Mutating a nanobody against a Paenibacillus YD repeat-containing protein

Our target is a YD repeat-containing protein from Paenibacillus, possibly one domain of it: MKEINDQDLERYLNAATKQARAKAKAAGTSVVYEENGKMVREFADGRKTQVIYDEHGHRTEVEYAGN

Our starting binder is this nanobody, numbered sequentially along its chain: QVQLVESGGGSVQAGGSLRLSCAASGNISSIANYGWFRQAPGKEREGVAALLLPVEFTYYADSVKGRFTVSLDNAKNTVYLQMNSLKPEDTALYYCAAITPEIYGRPLGPAGYQYWGQGTQVTVSA

Modelled complex:
């Protein structure tokens, strides 16, 4: 296992998110990632919802103002 | 479905050590991150350590760097948190949590974690 610092974490997350978004768009599926401090689900057509997990693990999706 | 069960909590004096375990079961092949979180009375739950898979990167909160270590036993599907040089400020209920691969968020941020254990208490006396 390799311990990473803040800079390496940012680089990893940015690259992983970019690849996942491209893969989901090509496959016609969605991907969940962090944007502006919020968990966002992006659909293949570019629509976004905000994903919220409550303290019991229940997932809800609400309108994302950052569209 | 993923189930997570923590164990290994207890009481120790400052400077002591504990090892927490998080046994995972169910559809564990889908797990992308394990996270260790803690919550002290009257405080918000905070992330302390994470394991990112399959790359096996570890990442720590500044408050625990050099003292806490995450490891994984793939044969037992168990994630460990080795806690050394414990301080009274480490007193909290410790949770294991997990994310699936379609979710890409901050590894110490609780917002993206779908699966949570029940927690195991760690108490560090002066």
């Amino acid at each position: 296992m390799k311990e990473i610092n803040d800079q390496d974490l940012e680089r990893y997350l940015n690259a992983a998110t970019k690849q996942a978004r491209a893969k989901a768009k090509a496959a016609g599926t969605s991907v969940v990632y962090e944007e502006n401090g919020k968990m966002v689900r992006e659909f293949a057509d570019g629509r976004k919802t905000q994903v919220i997990y409550d303290e019991h693990g229940h997932r809800t999706e609400v309108e994302y103002a950052g569209n | 479905q993923v189930q997570l069960v923590e164990s290994g909590g207890g009481s120790v004096q400052a400077g002591g050590s504990l090892r927490l375990s998080c046994a995972a079961s169910g559809n564990i092949s889908s797990i992308a991150n394990y996270g260790w979180f803690r919550q002290a009375p009257g405080k918000e739950r905070e992330g302390v350590a994470a394991l990112l898979l399959p790359v096996e990167f570890t990442y720590y909160a500044d408050s625990v760097k050099g003292r806490f270590t995450v490891s994984l036993d793939n044969a037992k599907n168990t994630v460990y948190l080795q806690m050394n040089s414990l301080k009274p400020e480490d007193t909290a209920l410790y949770y294991c949590a997990a994310i699936t691969p379609e979710i890409y968020g901050r590894p110490l941020g609780p917002a993206g974690y779908q699966y949570w254990g029940q927690g195991t208490q760690v108490t560090v006396s002066a």

All the structures are computed, and every verdict on binding comes from a prediction about the interface, with nothing measured.

We begin with the starting nanobody as our template and mutate its CDR3, Arg106 to Glu and Gln114 to Glu. Arg106 forms a salt bridge with target Glu10 and touches Leu13 and Glu34, while Gln114 rests on target Tyr53. The calculation strongly disfavors this candidate, and the template stays. No reliable binding arrangement emerges, but added negative charge near two target glutamates is a plausible cause.

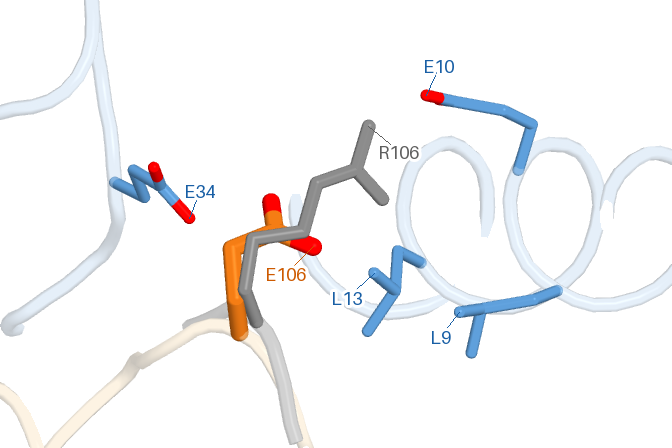
Arg106 to Glu, overlaid on the earlier pose, with the old side chain gray, the new one orange, and target Leu9, Glu10, Leu13 and Glu34 blue. Throughout, dashed lines are the polar contacts of just the one model drawn; the text counts only contacts that most of the models share.

Now take Leu51 to Met in CDR2, with Gln114 to Leu. The original residues lie against target Met1 and Tyr53, respectively. The candidate is a poorer predicted binder, so we drop it. Both replacements keep their partners, and elsewhere binder Ser71 takes over from Leu72 against target Met1. These contacts do not explain the decline.

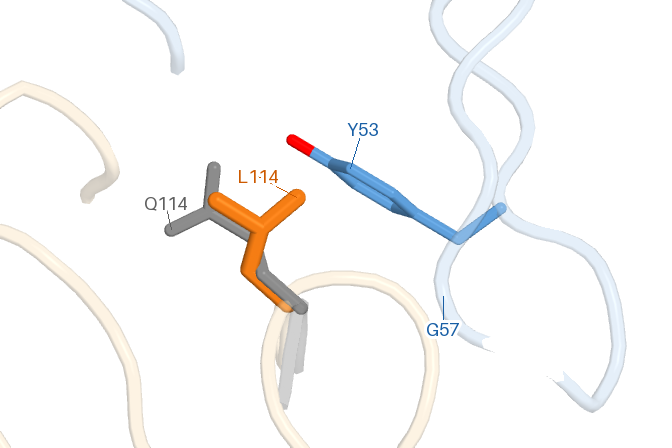
Gln114 to Leu, beside target Tyr53 and Gly57.

Suppose we pair Gln114 to Leu with Pro107 to Met. The glutamine touches target Tyr53, and the CDR3 proline sits against Leu9 on a target helix. The modelled interaction gets much weaker, and the nanobody can no longer be placed with confidence. Since the previous candidate shares Leu114 and suffers less, suspicion falls on losing the proline, whose ring may hold the loop in shape.

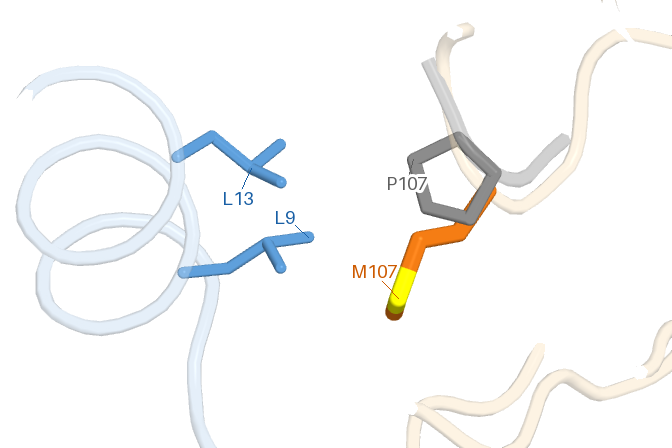
Pro107 to Met, with target Leu9 and Leu13.

Further along CDR3, we change Ala111 to Ile and Tyr113 to Glu. The alanine grazes target Met39 and Tyr53, and the tyrosine only brushes that same Tyr53. This pair underperforms badly in silico. There is no trustworthy complex to inspect. Perhaps Tyr113 supports the loop itself, or a charge is unwelcome beside this largely hydrophobic patch, but we cannot separate the two mutations.

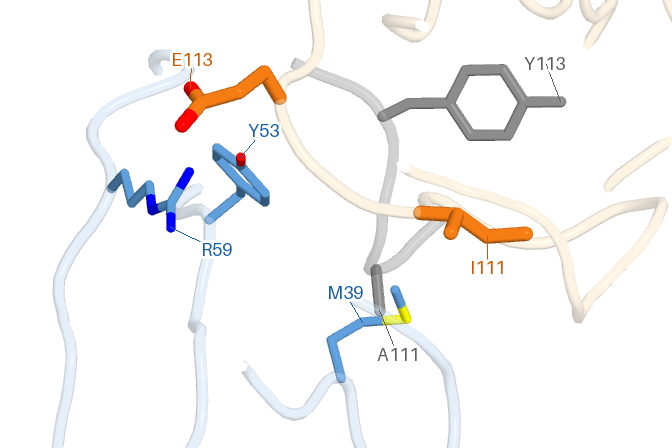
Ala111 to Ile and Tyr113 to Glu, overlaid on the earlier pose near target Met39, Tyr53 and Arg59.

The next candidate combines binder Leu53 to Tyr in CDR2 with Ile103 to Tyr in CDR3. The leucine just reaches target Tyr12, while the isoleucine nestles against target Val32 and Tyr53. Together the mutations are predicted to diminish binding. The new CDR2 tyrosine finds no lasting partner, and Tyr103 shifts to target Tyr33, Glu34 and Met39. Its ring may be too large for the space the isoleucine fills.

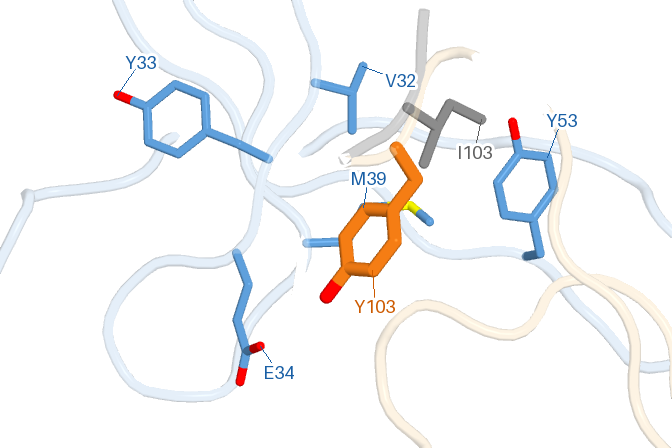
Ile103 to Tyr, among target Val32, Tyr33, Glu34, Met39 and Tyr53.

What about Glu56 to Asp, with Pro107 to Lys? Glu56, in CDR2, touches target Met1 and shares a backbone hydrogen bond with Lys2, and Pro107 meets target Leu9. The result is a far poorer predicted binder. Both new residues preserve those contacts, yet binder Glu102 loses its backbone bond to target Val32, and binder Tyr59 leaves target Ile4. Such remote changes fit the idea that the proline organizes its loop, although Asp56 could contribute.

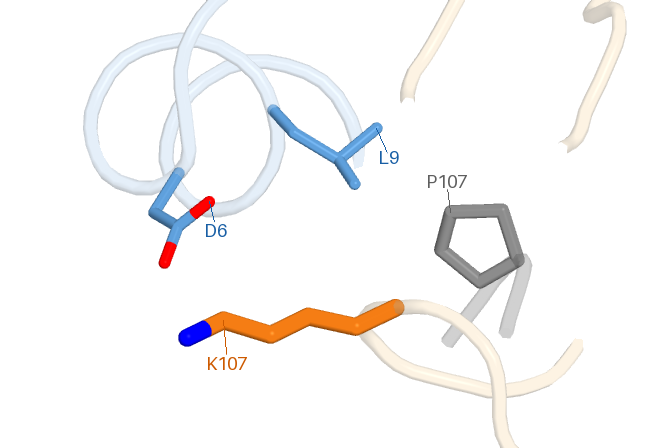
Pro107 to Lys near target Asp6 and Leu9, with the old binder overlaid on the new pose.

Still working from the starting sequence, we try Phe57 to Leu and Tyr113 to Trp. Phe57, in CDR2, spans target Lys2, Ile4 and Tyr12, whereas Tyr113 skims target Tyr53. The calculation disfavors the pair. Leu57 holds on to Ile4 and Tyr12 but loses Lys2, and the tryptophan still makes only glancing contact. A leucine may cover this surface less well than a broad aromatic ring.

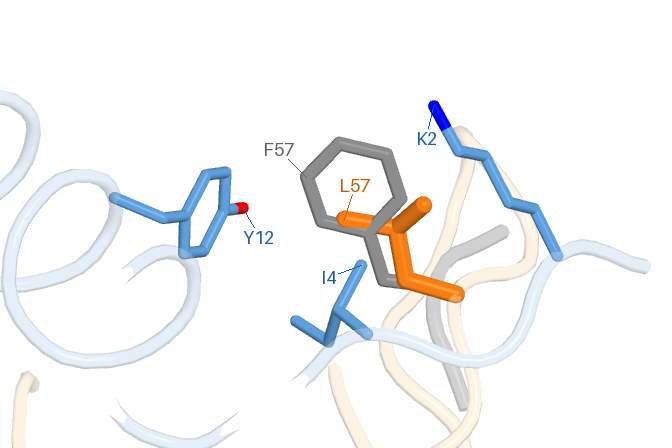
Phe57 to Leu, against target Lys2, Ile4 and Tyr12.

Phe57 to Leu comes up again, now with Gln114 to Glu, altering the ring on target Lys2, Ile4 and Tyr12 and the amide on target Tyr53. The modelled interaction gets weaker. Leu57 retains only Ile4, Glu114 hardly reaches Tyr53, and binder Val55 slips off target Tyr12. A new salt bridge from binder Arg106 to target Glu34 does not compensate. Both Leu57 candidates point toward a preference for the ring, though neither isolates it.

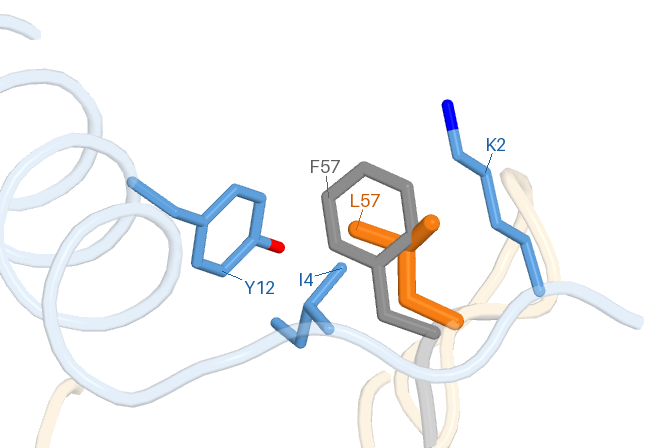
Phe57 to Leu in this pairing, with target Lys2, Ile4 and Tyr12.

Consider Ala111 to Arg and Gly112 to Val, replacing two small CDR3 residues at the fringe of target Met39 and Tyr53. Predicted binding is essentially unchanged, so the template stands. Arg111 makes a salt bridge with target Glu34, and Val112 settles against Met39, while binder Leu72 loses target Met1. New contacts need not bring a net gain, perhaps here because pairing charges means stripping water from them.

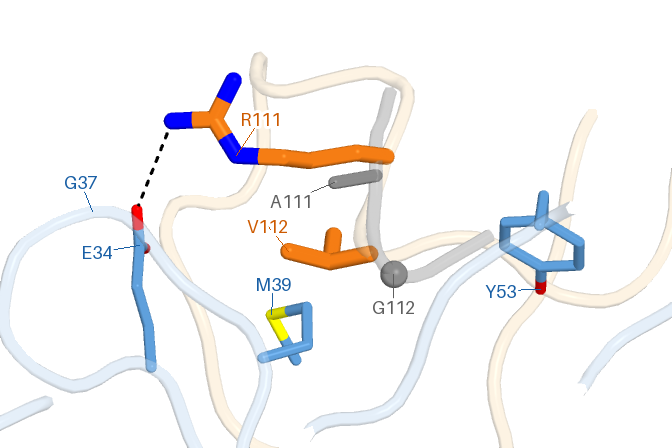
Ala111 to Arg and Gly112 to Val, near target Glu34, Gly37, Met39 and Tyr53.

In the middle of CDR3, we change Tyr104 to Pro and Arg106 to Trp. Tyr104 contacts target Ala16, Ala20, Val31 and Tyr33, and its backbone pairs with Val32 and Glu34. Arg106 engages target Glu10, Leu13 and Glu34. This candidate underperforms in silico. Pro104 keeps only Tyr33, and Trp106 lies on target Leu9 and Leu13 without the salt bridge. Proline has no backbone amide hydrogen to donate, so broken strand pairing is probably part of the cost.

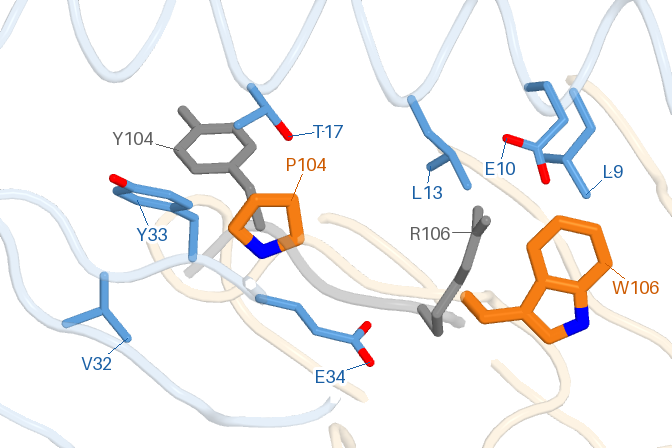
Tyr104 to Pro and Arg106 to Trp, with target residues including Leu9, Glu10, Leu13, Val32, Tyr33 and Glu34.

Next comes Tyr104 to Met, with Glu56 to Arg. Recall that the tyrosine bridges the target's helix and strand, and the glutamate sits by target Met1 and Lys2. The calculation rates this about level with the template, which we keep. Arg56 preserves its contacts despite the reversed charge. Met104 loses target Val31 but retains the other packing and the backbone bonds. At both positions, the backbone may matter more than the exact side chain.

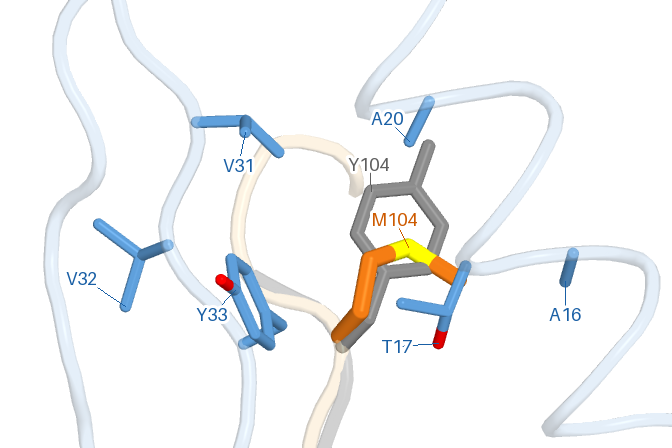
Tyr104 to Met, among target Ala16, Thr17, Ala20, Val31, Val32 and Tyr33.

Now we put Ile103 to Val together with Gly112 to Leu. The isoleucine touches target Val32 and Tyr53, and the glycine scarcely reaches target Met39 and Tyr53. These mutations are predicted to boost binding, and both enter the template. Val103 keeps only Val32, Leu112 leans on Met39, and binder Arg106 switches its salt bridge from target Glu10 to Glu34. Covering the methionine may help, but Val112 also reaches it in a candidate with no gain, so leucine's length or the smaller residue at 103 could matter.

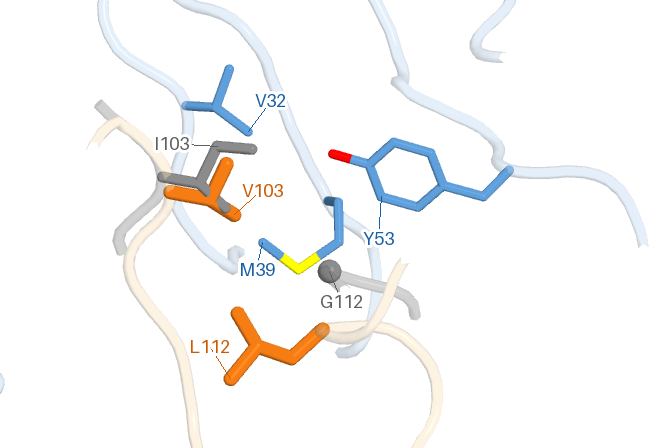
Ile103 to Val and Gly112 to Leu, with target Val32, Met39 and Tyr53.

On this template we mutate CDR2, Thr58 to Leu and Tyr59 to Arg. Thr58 touches target Met1 and hydrogen-bonds to the backbone of Lys2, Glu3 and Ile4. Tyr59 covers target Ile4, Asn5, Asp6 and Leu9, with a hydrogen bond to Asp6. The candidate is disfavored by the calculation. Leu58 keeps the backbone pairing but loses the bond to Glu3, and Arg59 gains a salt bridge with Asp6 while leaving Asn5. The original hydroxyl and ring seem to fit this stretch more closely.

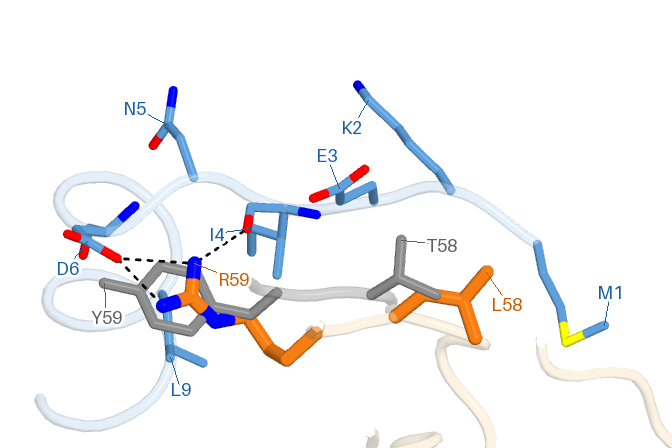
Thr58 to Leu and Tyr59 to Arg, along target Met1 through Asp6 and Leu9.

Here is Phe57 to Tyr with Pro107 to Val. As before, the phenylalanine lies across target Lys2, Ile4 and Tyr12, and the proline meets target Leu9. We get a poorer predicted binder and keep neither mutation. Tyr57 has the same partners, and Val107 even adds target Leu13, although binder Tyr59 loses target Ile4. The contacts explain little, but a loop missing its proline is again a reasonable suspect.

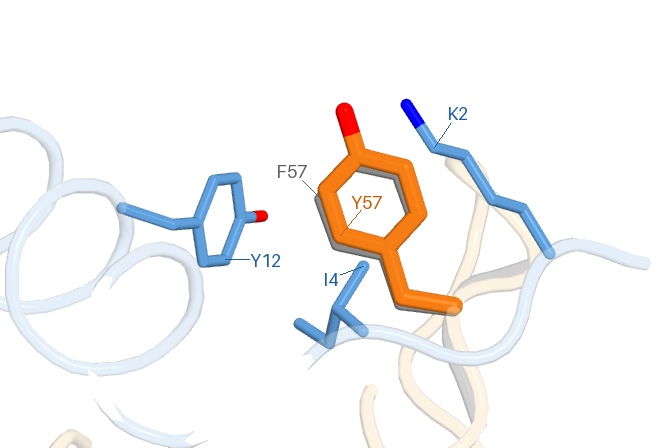
Phe57 to Tyr, beside target Lys2, Ile4 and Tyr12.

Let us turn to Val55 to Pro in CDR2 and Gly109 to His in CDR3. The valine rests on target Tyr12, and the glycine has no consistent partner. This candidate outperforms the template in silico and replaces it. Pro55 stays on Tyr12, and His109 hydrogen-bonds to the backbone of target Gly37, while binder Phe57 lets go of target Lys2. A stiffer CDR2, the added bond, or both could account for the gain.

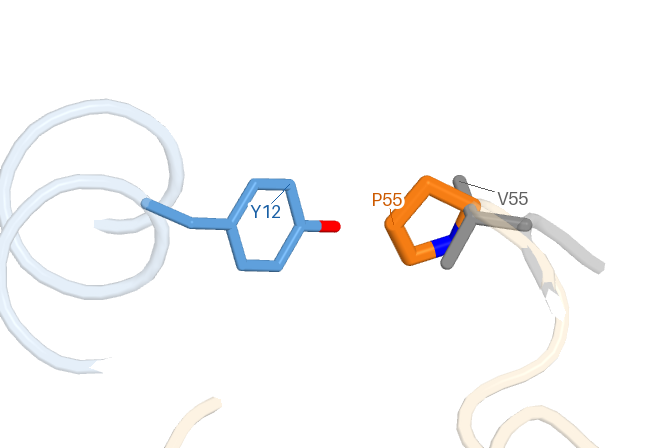
Val55 to Pro, against target Tyr12.

We then combine Glu56 to Gly with Phe57 to Tyr. In the current template, Glu56 offers only its backbone bond to target Lys2, and Phe57 contacts target Ile4 and Tyr12. The modelled interaction holds about steady, and the pair is not adopted. All those contacts survive, which suggests that position 56 can do without a side chain and that position 57 tolerates an extra hydroxyl, unless opposing effects cancel.

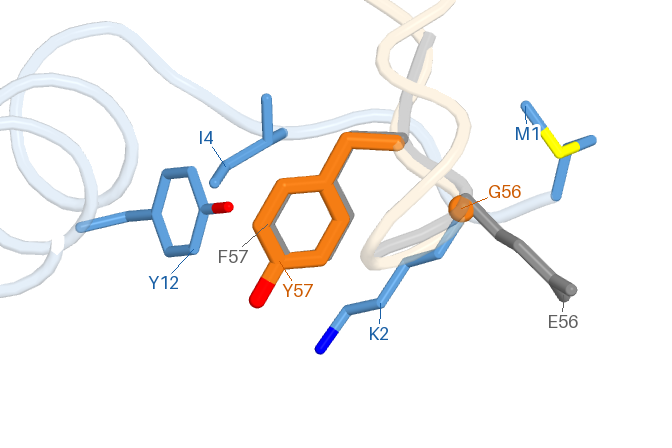
Glu56 to Gly and Phe57 to Tyr, near target Met1, Lys2, Ile4 and Tyr12.

Another candidate joins Glu56 to Gly with Glu102 to Gly in CDR3. These glutamates bond through their backbones to target Lys2 and Val32, respectively. The calculation favors the pair, and we carry both forward. The glycines keep those bonds, and binder His109 now also touches target Glu34. Removing negative charge may suit a site bearing several acidic residues, or glycine may ease the backbone pairing. Comparison with the previous candidate hints at Gly102, without isolating it.

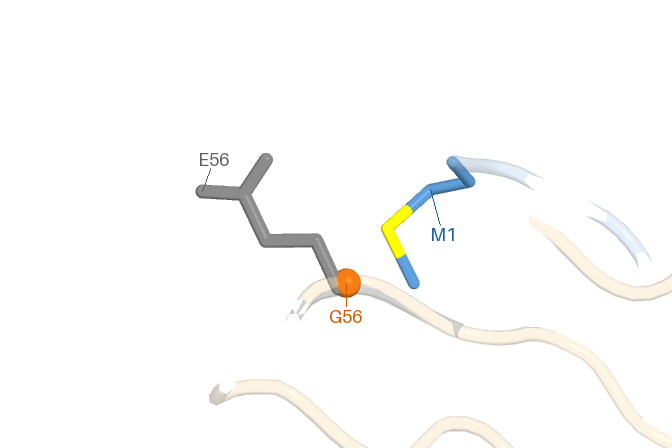
Glu56 to Gly, next to target Met1.

Take now Pro101 to Arg and Ala111 to Ile, both in CDR3. The proline makes no regular contact with the target, and the alanine lightly brushes target Met39 and Tyr53. Predicted binding barely moves, so the template is retained. Arg101 finds no stable partner. Ile111 reaches target Lys38 and Met39, but binder His109 loses target Glu34 and Gly37, and binder Arg106 loses its packing against Glu34. The gains and losses may simply offset each other.

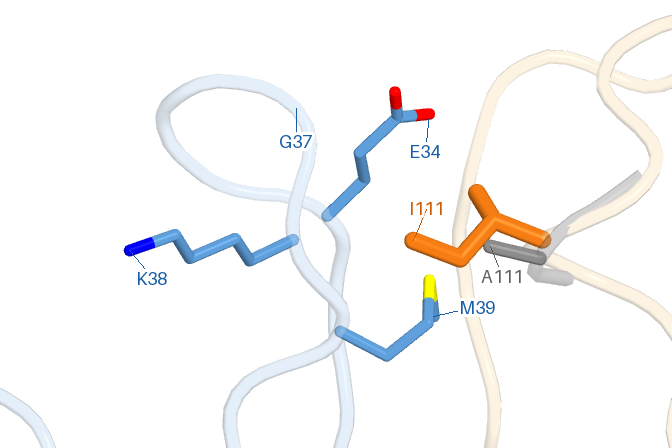
Ala111 to Ile, with target Glu34, Gly37, Lys38 and Met39.

The best design, then, carries Val55 to Pro, Glu56 to Gly, Glu102 to Gly, Ile103 to Val, Gly109 to His and Gly112 to Leu. It is a far better predicted binder than the start, and its interface is modelled with confidence.

Here is its sequence: QVQLVESGGGSVQAGGSLRLSCAASGNISSIANYGWFRQAPGKEREGVAALLLPPGFTYYADSVKGRFTVSLDNAKNTVYLQMNSLKPEDTALYYCAAITPGVYGRPLHPALYQYWGQGTQVTVSA

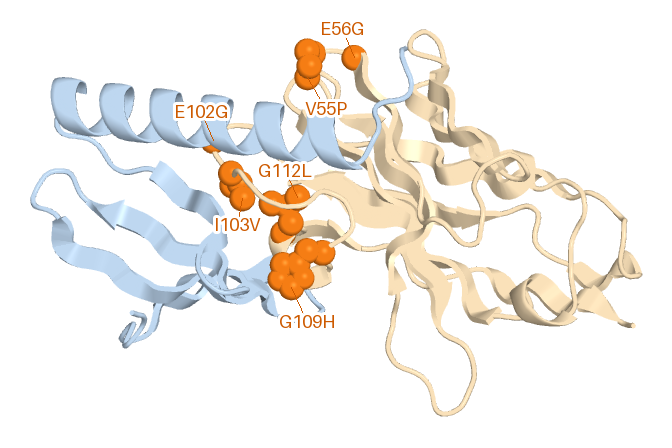
The whole final complex, with the target pale blue, the binder pale orange, and side chains that differ from the start as orange spheres.

So what does this target want? The predictions favor a binder that pairs backbone to backbone in two places: binder positions 56 and 58 with target Lys2 and Ile4, and binder positions 102 and 104 with target Val32 and Glu34. Glycine serves at 56 and 102. Around the CDR2 pairing, they favor proline at 55 and an aromatic ring at 57 against target Tyr12, threonine at 58, and tyrosine at 59 reaching target Asp6 and Leu9.

In CDR3, they favor a compact hydrophobic residue at 103, a large one such as tyrosine or methionine at 104, arginine at 106 near the target's glutamates, and proline at 107. Histidine at 109 reaches target Gly37, leucine at 112 covers target Met39, and glutamine at 114 rests on target Tyr53. Because the mutations come in pairs, each preference is an inference. With that caution, the predictions argue against replacing Pro107, interrupting the backbone pairing with proline at 104, giving up the ring at 57, crowding position 103, or adding acidic side chains to CDR3.